Side-chain replacements in a minibinder against a Penicillium transposable element protein

The starting design was a 78-residue minibinder that laid two helices against a transposable element protein from Penicillium, possibly a single domain of it.

Target sequence: MKLILSHHHHTSITMPSTQLTQVPQSVLDLSGDLEELVYTKAAIGIYDRTMLAIVNPTTTPMELNLHHGSWLQAKSKVASLHRSIVADFNRLPRQMKRTFVRANRLTLSEHGFRPSADNLEITRPGSRRAIALL

Starting design: MSKEEVREELKEIFEEAKERISRRAERRIEELEELKREVRKEGDDEEYEFLDQLVIYIIERVDRRIDRLDELFEKIMR

A model of the two together, with the target as the first chain:
């Protein structure tokens, strides 16, 4: 199934990739990492639920090991993405930091990132600072 | 539980995940469109153009994610 949003078909034109890169690559990389985090967490949830559905008399030890390995890789990737997102955010120009927080507020909040009041810092999930703000 | 029953339960899980991703993407794009209107009122044409291109980028990334979930389903069911 492919997501097609009706109100964006008329404003979305097929553009050569060179025209679409007016946004600094660092912002696209950071936005892509945030979208990758969303996917990776969804995959973890799927691995959690499918472990219960997969376990049956015909499931081989290799199938279970591959599933568990994929789960472990996804968990490790989440931790790496948390760090990469904060590090890449810190390297953004000041004006872009504010714009990035405004553009990604829902996703940041739902995944446990907390922007500072001036939108010049974000804290990753599970940090001492993020826990204190709860 | 038969293999066919497992496949059907996994299919439901994947369809729920894809629906959740789609609904979330739609909400995010609506929020970005509201932000574009606010930025237009502020007179910041550079930020407006950035947000417009970001919406296109997000749509493409979400479609890719849905394709990746379909691929994952088939990989697990092999």
């Amino acid at each position: 199934m492919k997501l097609i949003l009706s109100h964006h078909h008329h404003t979305s034109i097929t553009m050569p990739s060179t025209q679409l890169t007016q946004v600094p690559q660092s912002v696209l990389d950071l936005s892509g990492d945030l979208e990758e985090l969303v996917y990776t967490k969804a995959a973890i949830g799927i691995y959690d639920r499918t472990m219960l559905a997969i376990v049956n008399p015909t499931t081989t030890p290799m199938e279970l090991n591959l599933h568990h390995g994929s789960w472990l890789q996804a968990k490790s990737k989440v931790a790496s993405l948390h760090r990469s997102i904060v590090a890449d955010f810190n390297r953004l120009p000041r004006q872009m930091k504010r714009t990035f927080v405004r553009a990604n507020r829902l996703t940041l909040s739902e995944h446990g990132f907390r922007p500072s009041a001036d939108n010049l810092e974000i804290t990753r999930p599970g940090s001492r600072r993020a826990i204190a703000l709860l | 539980m038969s293999k066919e029953e497992v496949r059907e339960e996994l299919k439901e899980i994947f369809e729920e995940a894809k629906e959740r991703i789609s609904r979330r993407a739609e909400r995010r794009i609506e929020e970005l469109e509201e932000l574009k209107r606010e930025v237009r009122k502020e007179g910041d044409d550079e930020e407006y153009e950035f947000l417009d291109q970001l919406v296109i980028y997000i749509i493409e990334r979400v479609d890719r994610r849905i394709d990746r979930l379909d691929e994952l389903f088939e990989k697990i069911m092999r």

The binder's first helix ran from the target's Ile46, Arg49 and Thr50 to its Arg102 and Ala103. The second returned past the target's Val23, Leu28, Glu35 and Tyr39. Every structure and effect described here came from computational prediction, and none was measured. Each mutant was made from, and compared with, the best design so far, called the incumbent.

1. The p.Arg24Tyr mutant was predicted to bind about as tightly as the incumbent. Binder Arg24 had made a salt bridge with target Glu110 and a hydrogen bond to His111, whereas tyrosine packed on Val38 and Thr107. The new packing may have offset the lost polar contacts, and arginine stayed.

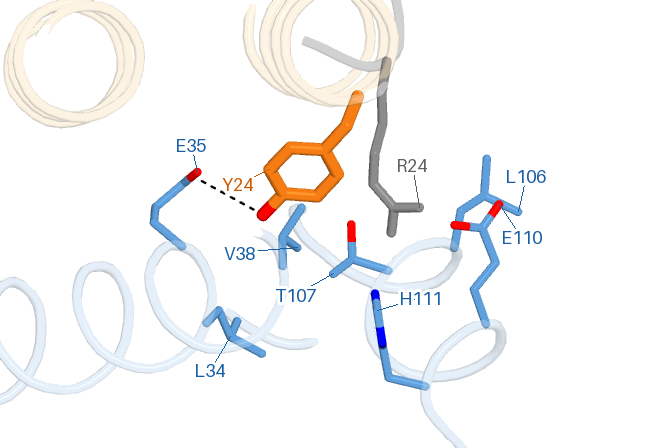
The p.Arg24Tyr site with target Val38, Thr107, Glu110 and His111, the old side chain in gray, the new in orange and target residues in blue. Only one of the repeated predictions is pictured each time, with dashes for its possible hydrogen bonds; some don't hold up in repeat predictions, and the text doesn't count them.

2. With p.Arg61Lys/p.Arg78Gly, predicted affinity increased. Binder Arg61 had only grazed target Gly32, Glu35 and Glu36, while the slimmer lysine settled against Glu35. Position 78, at the binder's end, had no steady target contact as either residue. Lysine was the likelier contributor, but neither replacement was tested alone. Both were carried forward.

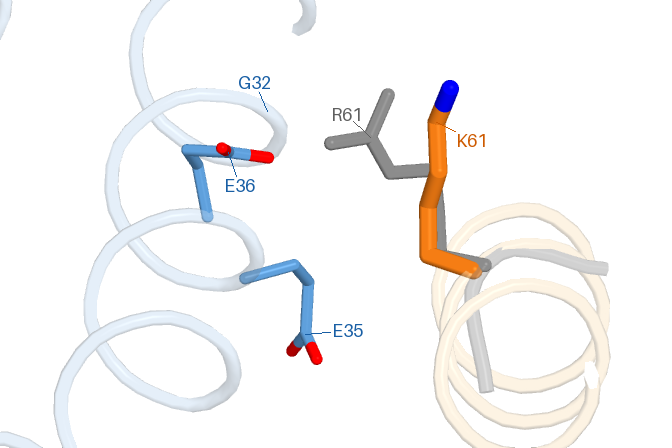
The p.Arg61Lys site with target Gly32, Glu35 and Glu36.

3. For p.Glu26Gln/p.Asp67Asn, the computed verdict was worsened binding. Each replacement turned an acid into a neutral amide. Binder position 26 loosened its packing on target Ile4, and position 67 lost a salt bridge with target Lys2. Either loss near the target's N-terminus could have mattered, and the pair was dropped.

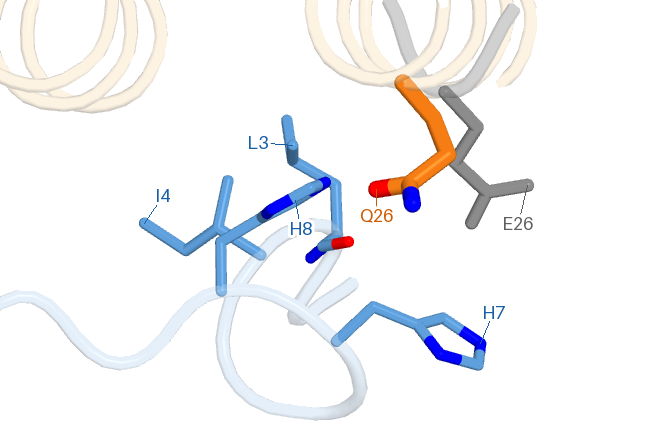
The p.Glu26Gln site with target Leu3, Ile4, His7 and His8.

4. The replacement p.Ile76Thr was modelled as unfavorable for binding. Binder Ile76 had lightly touched target Tyr47 and Ile54, and the smaller, more polar threonine made no steady contact. Even this marginal hydrophobic contact may have been useful, so isoleucine remained.

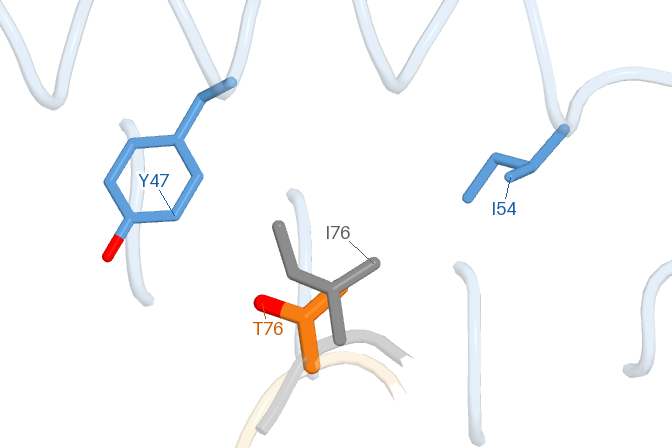
The p.Ile76Thr site with target Tyr47 and Ile54.

5. The sequence containing p.Glu26Gln/p.Glu31Ile was predicted to bind more loosely. Binder position 26 lost its packing on target Ile4, and position 31 lost a faint contact with target Leu106. Both mutants carrying Gln26 had now fared worse, which cast suspicion on it without isolating it. Neither replacement was kept.

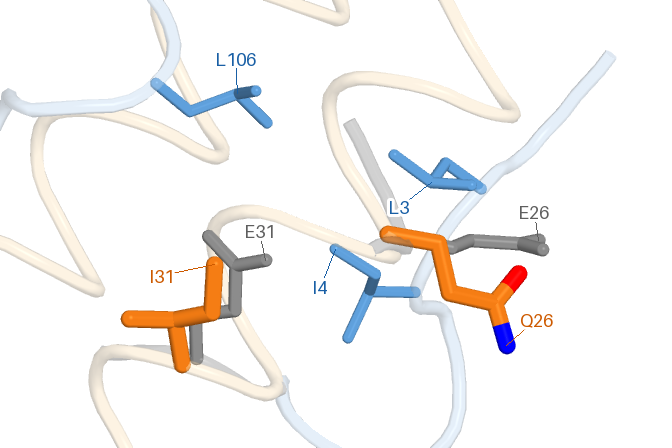
The p.Glu26Gln/p.Glu31Ile sites with target Leu3, Ile4 and Leu106.

6. The p.Leu32Val/p.Glu42Leu mutant was expected to bind less tightly than the incumbent. Binder Val32 still packed on target Ala103, but Leu42 gave up the glutamate's light contact with target Arg102. The salt bridge from binder Glu47 to that arginine also disappeared. Weaker charge pairing was a plausible cause, though the shorter valine could have contributed. The pair was discarded.

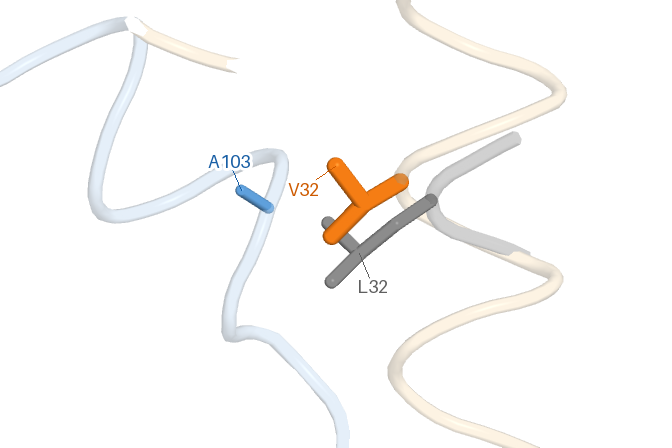
The p.Leu32Val site with target Ala103.

7. With p.Val6Leu/p.Gln53Gly, modelled affinity rose. The longer binder Leu6 packed on target Ala53, which valine had hardly reached. Binder Gln53 had rested on target Val23, while glycine only skimmed Gln19, Leu20 and Val23. Nearby, binder Phe50 gained packing on target Pro24, and binder Tyr57 on target Leu20. Removing a side chain may have let these neighbors approach, although leucine could equally have supplied the gain. This mutant became the incumbent.

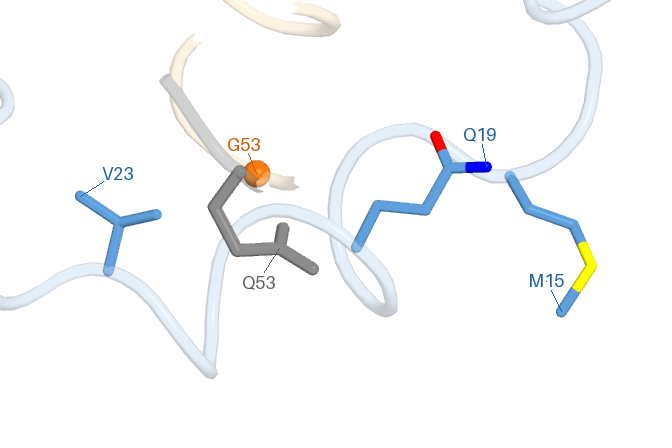
The p.Gln53Gly site with target Met15, Gln19 and Val23.

8. The predicted verdict on p.Leu72Phe was much worse binding. Binder Leu72 had packed on target Tyr47, and phenylalanine reached Ala43 and Ile46 as well. Meanwhile, binder Arg65 moved its salt bridge from target Glu35 to Glu36 and left Val38. The bulky ring may have disturbed the seating of the second helix despite touching more of the target. Leucine was retained.

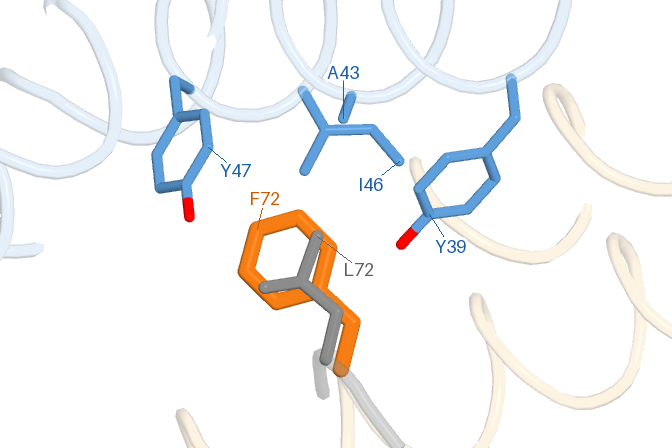
The p.Leu72Phe site with target Tyr39, Ala43, Ile46 and Tyr47.

9. In the model, p.Ala25Val was strongly unfavorable for binding. Binder Ala25 had packed on target Ile4, whereas valine merely brushed Leu5. Some contacts formed elsewhere, but binder Tyr57 left target Leu20 and binder Lys61 left target Glu35. The site probably had too little room for a branched side chain, and alanine stayed.

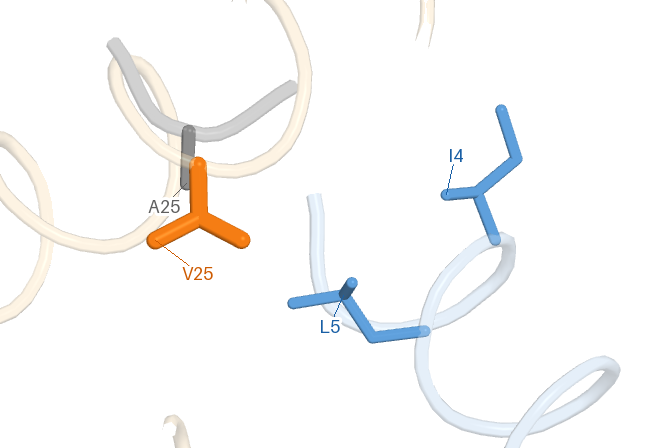
The p.Ala25Val site with target Ile4 and Leu5.

10. The sequence containing p.Arg68Gln was predicted to bind far more loosely. Binder Arg68 had formed a salt bridge with target Glu36 and lain against Tyr39, despite the nearby positive charge of target Lys77. The mutant could not be placed reliably on the target, so its contacts were unknown. The shorter, neutral glutamine presumably could not fill arginine's roles, and it was rejected.

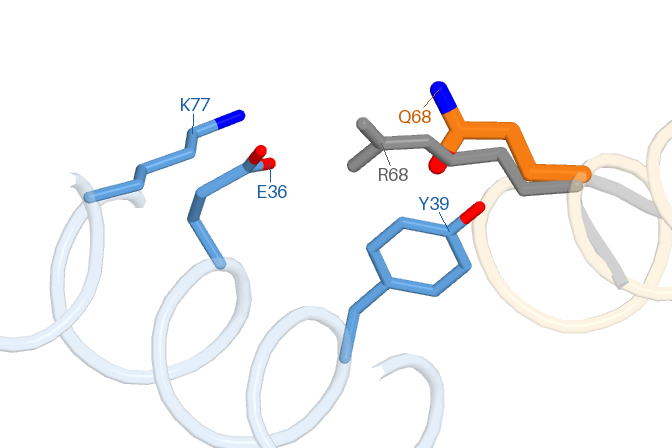
The p.Arg68Gln site with target Glu36, Tyr39 and Lys77.

11. The p.Leu35Ala mutant was computed to bind less tightly than the incumbent. Binder Leu35 had covered target Arg102 and Ala103, but alanine reached only Ala103, and binder Glu47 lost its salt bridge with Arg102. Leucine may have helped hold the arginine in place for charge pairing. It was kept.

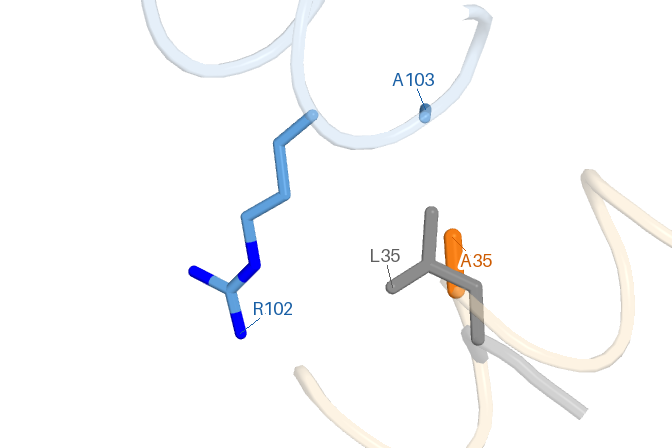
The p.Leu35Ala site with target Arg102 and Ala103.

12. With p.Leu54Arg, predicted affinity fell sharply. Binder Leu54 had sat in light contact with target Val23, Ser31, Ala103 and Asn104. No trustworthy bound arrangement emerged for the mutant. A long, charged side chain probably fitted poorly among these uncharged residues, and the incumbent stood.

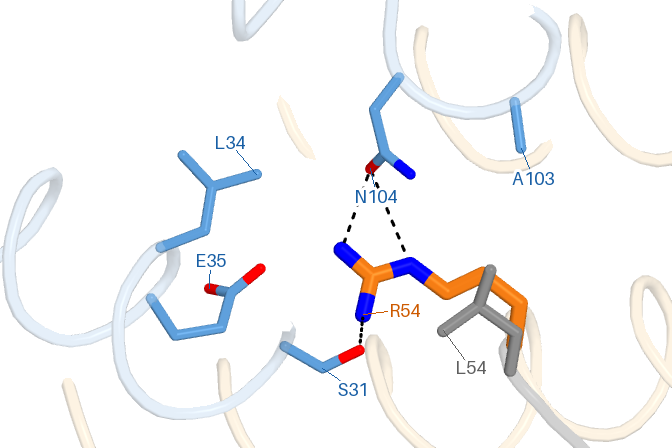
The p.Leu54Arg site with target Ser31, Leu34, Glu35, Ala103 and Asn104.

13. For p.Glu38Ile, the modelled verdict was greatly worsened binding. Binder Glu38 had made a salt bridge with target Arg102, which the uncharged isoleucine scarcely touched. This single replacement gave the clearest evidence that an acid was useful beside that arginine, although binder Arg65 also shifted its contacts. Glutamate remained.

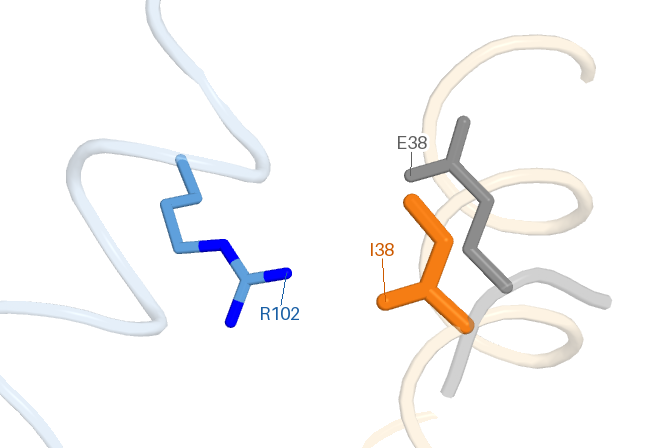
The p.Glu38Ile site with target Arg102.

14. The replacement p.Phe50Ile was predicted to be favorable for binding. Binder Phe50 had spread over target Val23, Pro24, Val27 and Thr99, while isoleucine packed on Pro24 and Met96. Binder Leu54 now packed on target Val23 and Val27, and binder Glu49 on target Gln22. The smaller hydrophobic side chain apparently made room for its neighbors, and it was carried forward.

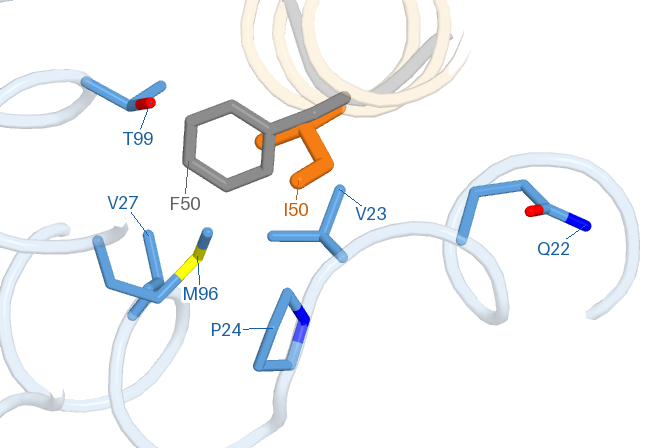
The p.Phe50Ile site with target Val23, Pro24, Val27, Met96 and Thr99.

15. The sequence containing p.Arg65His was modelled as binding more tightly. Binder Arg65 had formed a salt bridge with target Glu35 and packed on Val38 and Tyr39. Histidine hydrogen-bonded to both the side chain and backbone of Glu35, and packed on Glu35 and Tyr39. Its compact ring may have suited the site better than the flexible arginine, whose contacts had varied between mutants. This became the new incumbent.

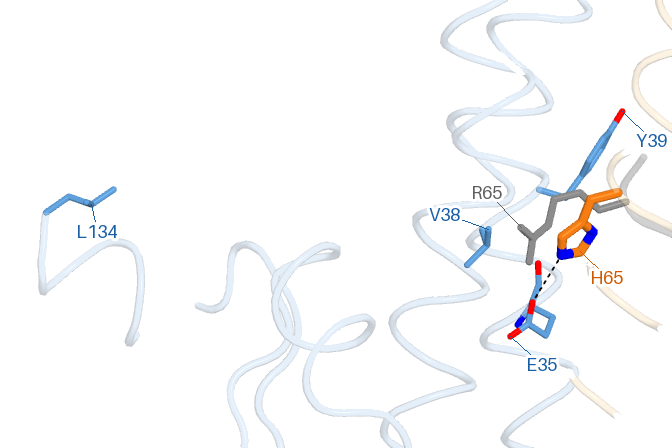
The p.Arg65His site with target Glu35, Val38 and Tyr39.

16. The p.Val62Thr mutant was expected to bind about as tightly as the incumbent. Binder Val62 had grazed target Glu35, and the similarly sized threonine grazed target Leu5. Neither was closely engaged, which probably explained why a hydroxyl made little difference. Valine stayed.

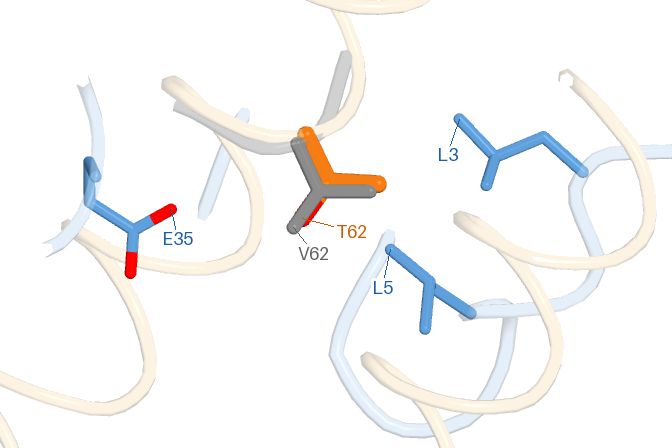
The p.Val62Thr site with target Leu3, Leu5 and Glu35.

17. With p.Ile56Glu/p.Val62Thr, predicted affinity held roughly steady. Binder Glu56 packed on target Gln19 as isoleucine had, and Thr62 lightly touched target Ile4. Since Thr62 alone had been neutral, position 56 appeared to tolerate a charge, perhaps because its partner was polar. The incumbent was unchanged.

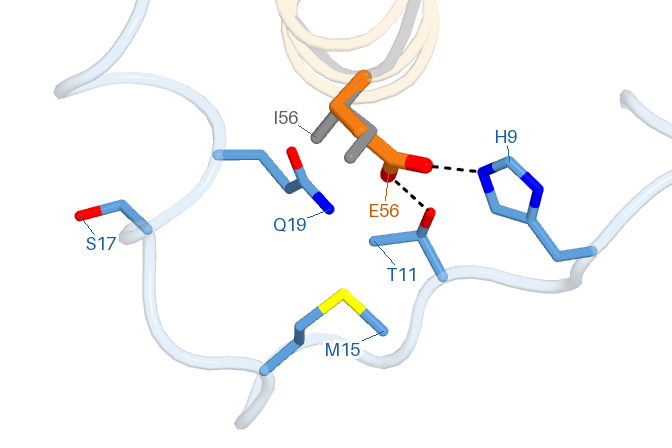
The p.Ile56Glu site with target Met15, Ser17 and Gln19.

18. The computed verdict on p.Ser22Thr/p.Glu31Ala was essentially unchanged binding. Binder position 22 lost a slight contact with target Met1, and position 31 went from packing on target Leu106 to brushing it. Binder Arg24 gained packing on target Glu110, and binder Arg28 a hydrogen bond to target Asn104, possibly in compensation. The pair was not adopted.

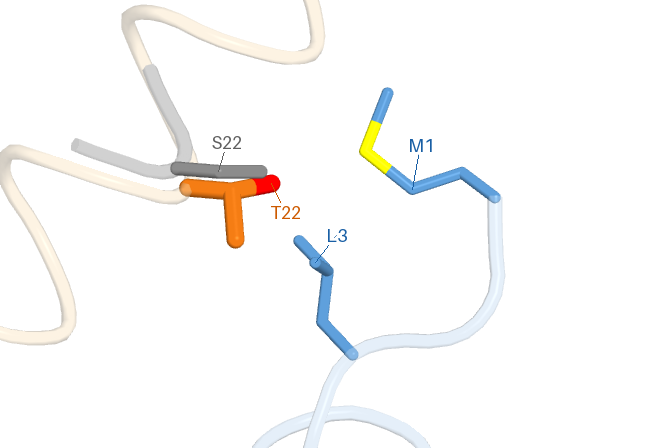
The p.Ser22Thr site with target Met1 and Leu3.

The best design overall was therefore mutant 15, which differed from the start by p.Val6Leu/p.Phe50Ile/p.Gln53Gly/p.Arg61Lys/p.Arg65His/p.Arg78Gly. It was predicted to bind far better than the starting design, and its interface was modelled with confidence.

Final design: MSKEELREELKEIFEEAKERISRRAERRIEELEELKREVRKEGDDEEYEILDGLVIYIIEKVDRHIDRLDELFEKIMG

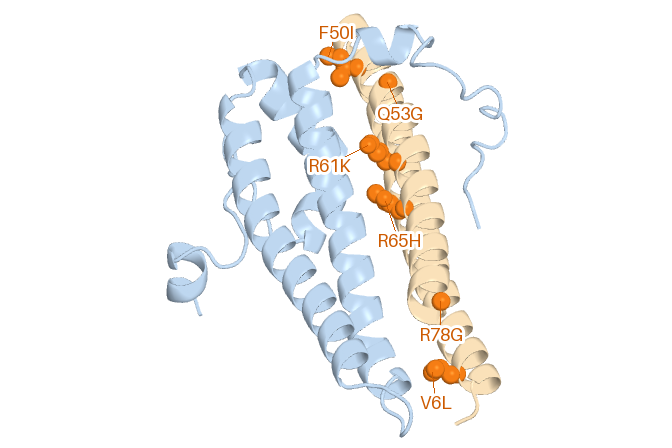
The whole final complex, with the target in pale blue, the binder in pale orange and the side chains that differ from the start as orange spheres.

Against the target's Glu35, Glu36 and Tyr39, the predictions favored histidine at binder position 65 and arginine at 68, with Lys61 supported only as part of a pair. Around target Arg102, they favored binder Glu38 and Leu35, with Glu42 and Glu47 supplying the final salt bridges. Binder Arg28 on target Glu35, Glu16 on target Arg49 and Tyr57 on target Leu20 and Leu28 also carried the interface, but were never varied.

At the hydrophobic sites, the predictions favored fit over bulk. The binder did best with alanine at 25, isoleucine at 50 and 76, and leucine at 54 and 72, while Leu6 and Gly53 helped when introduced together. Positions 24, 56 and 62 tolerated the alternatives tried. The changes to avoid in the binder, on these predictions, were added bulk at 25 or 72, a long charged side chain at 54, trimming at 35 or 76, and loss of charge at 38 or 68.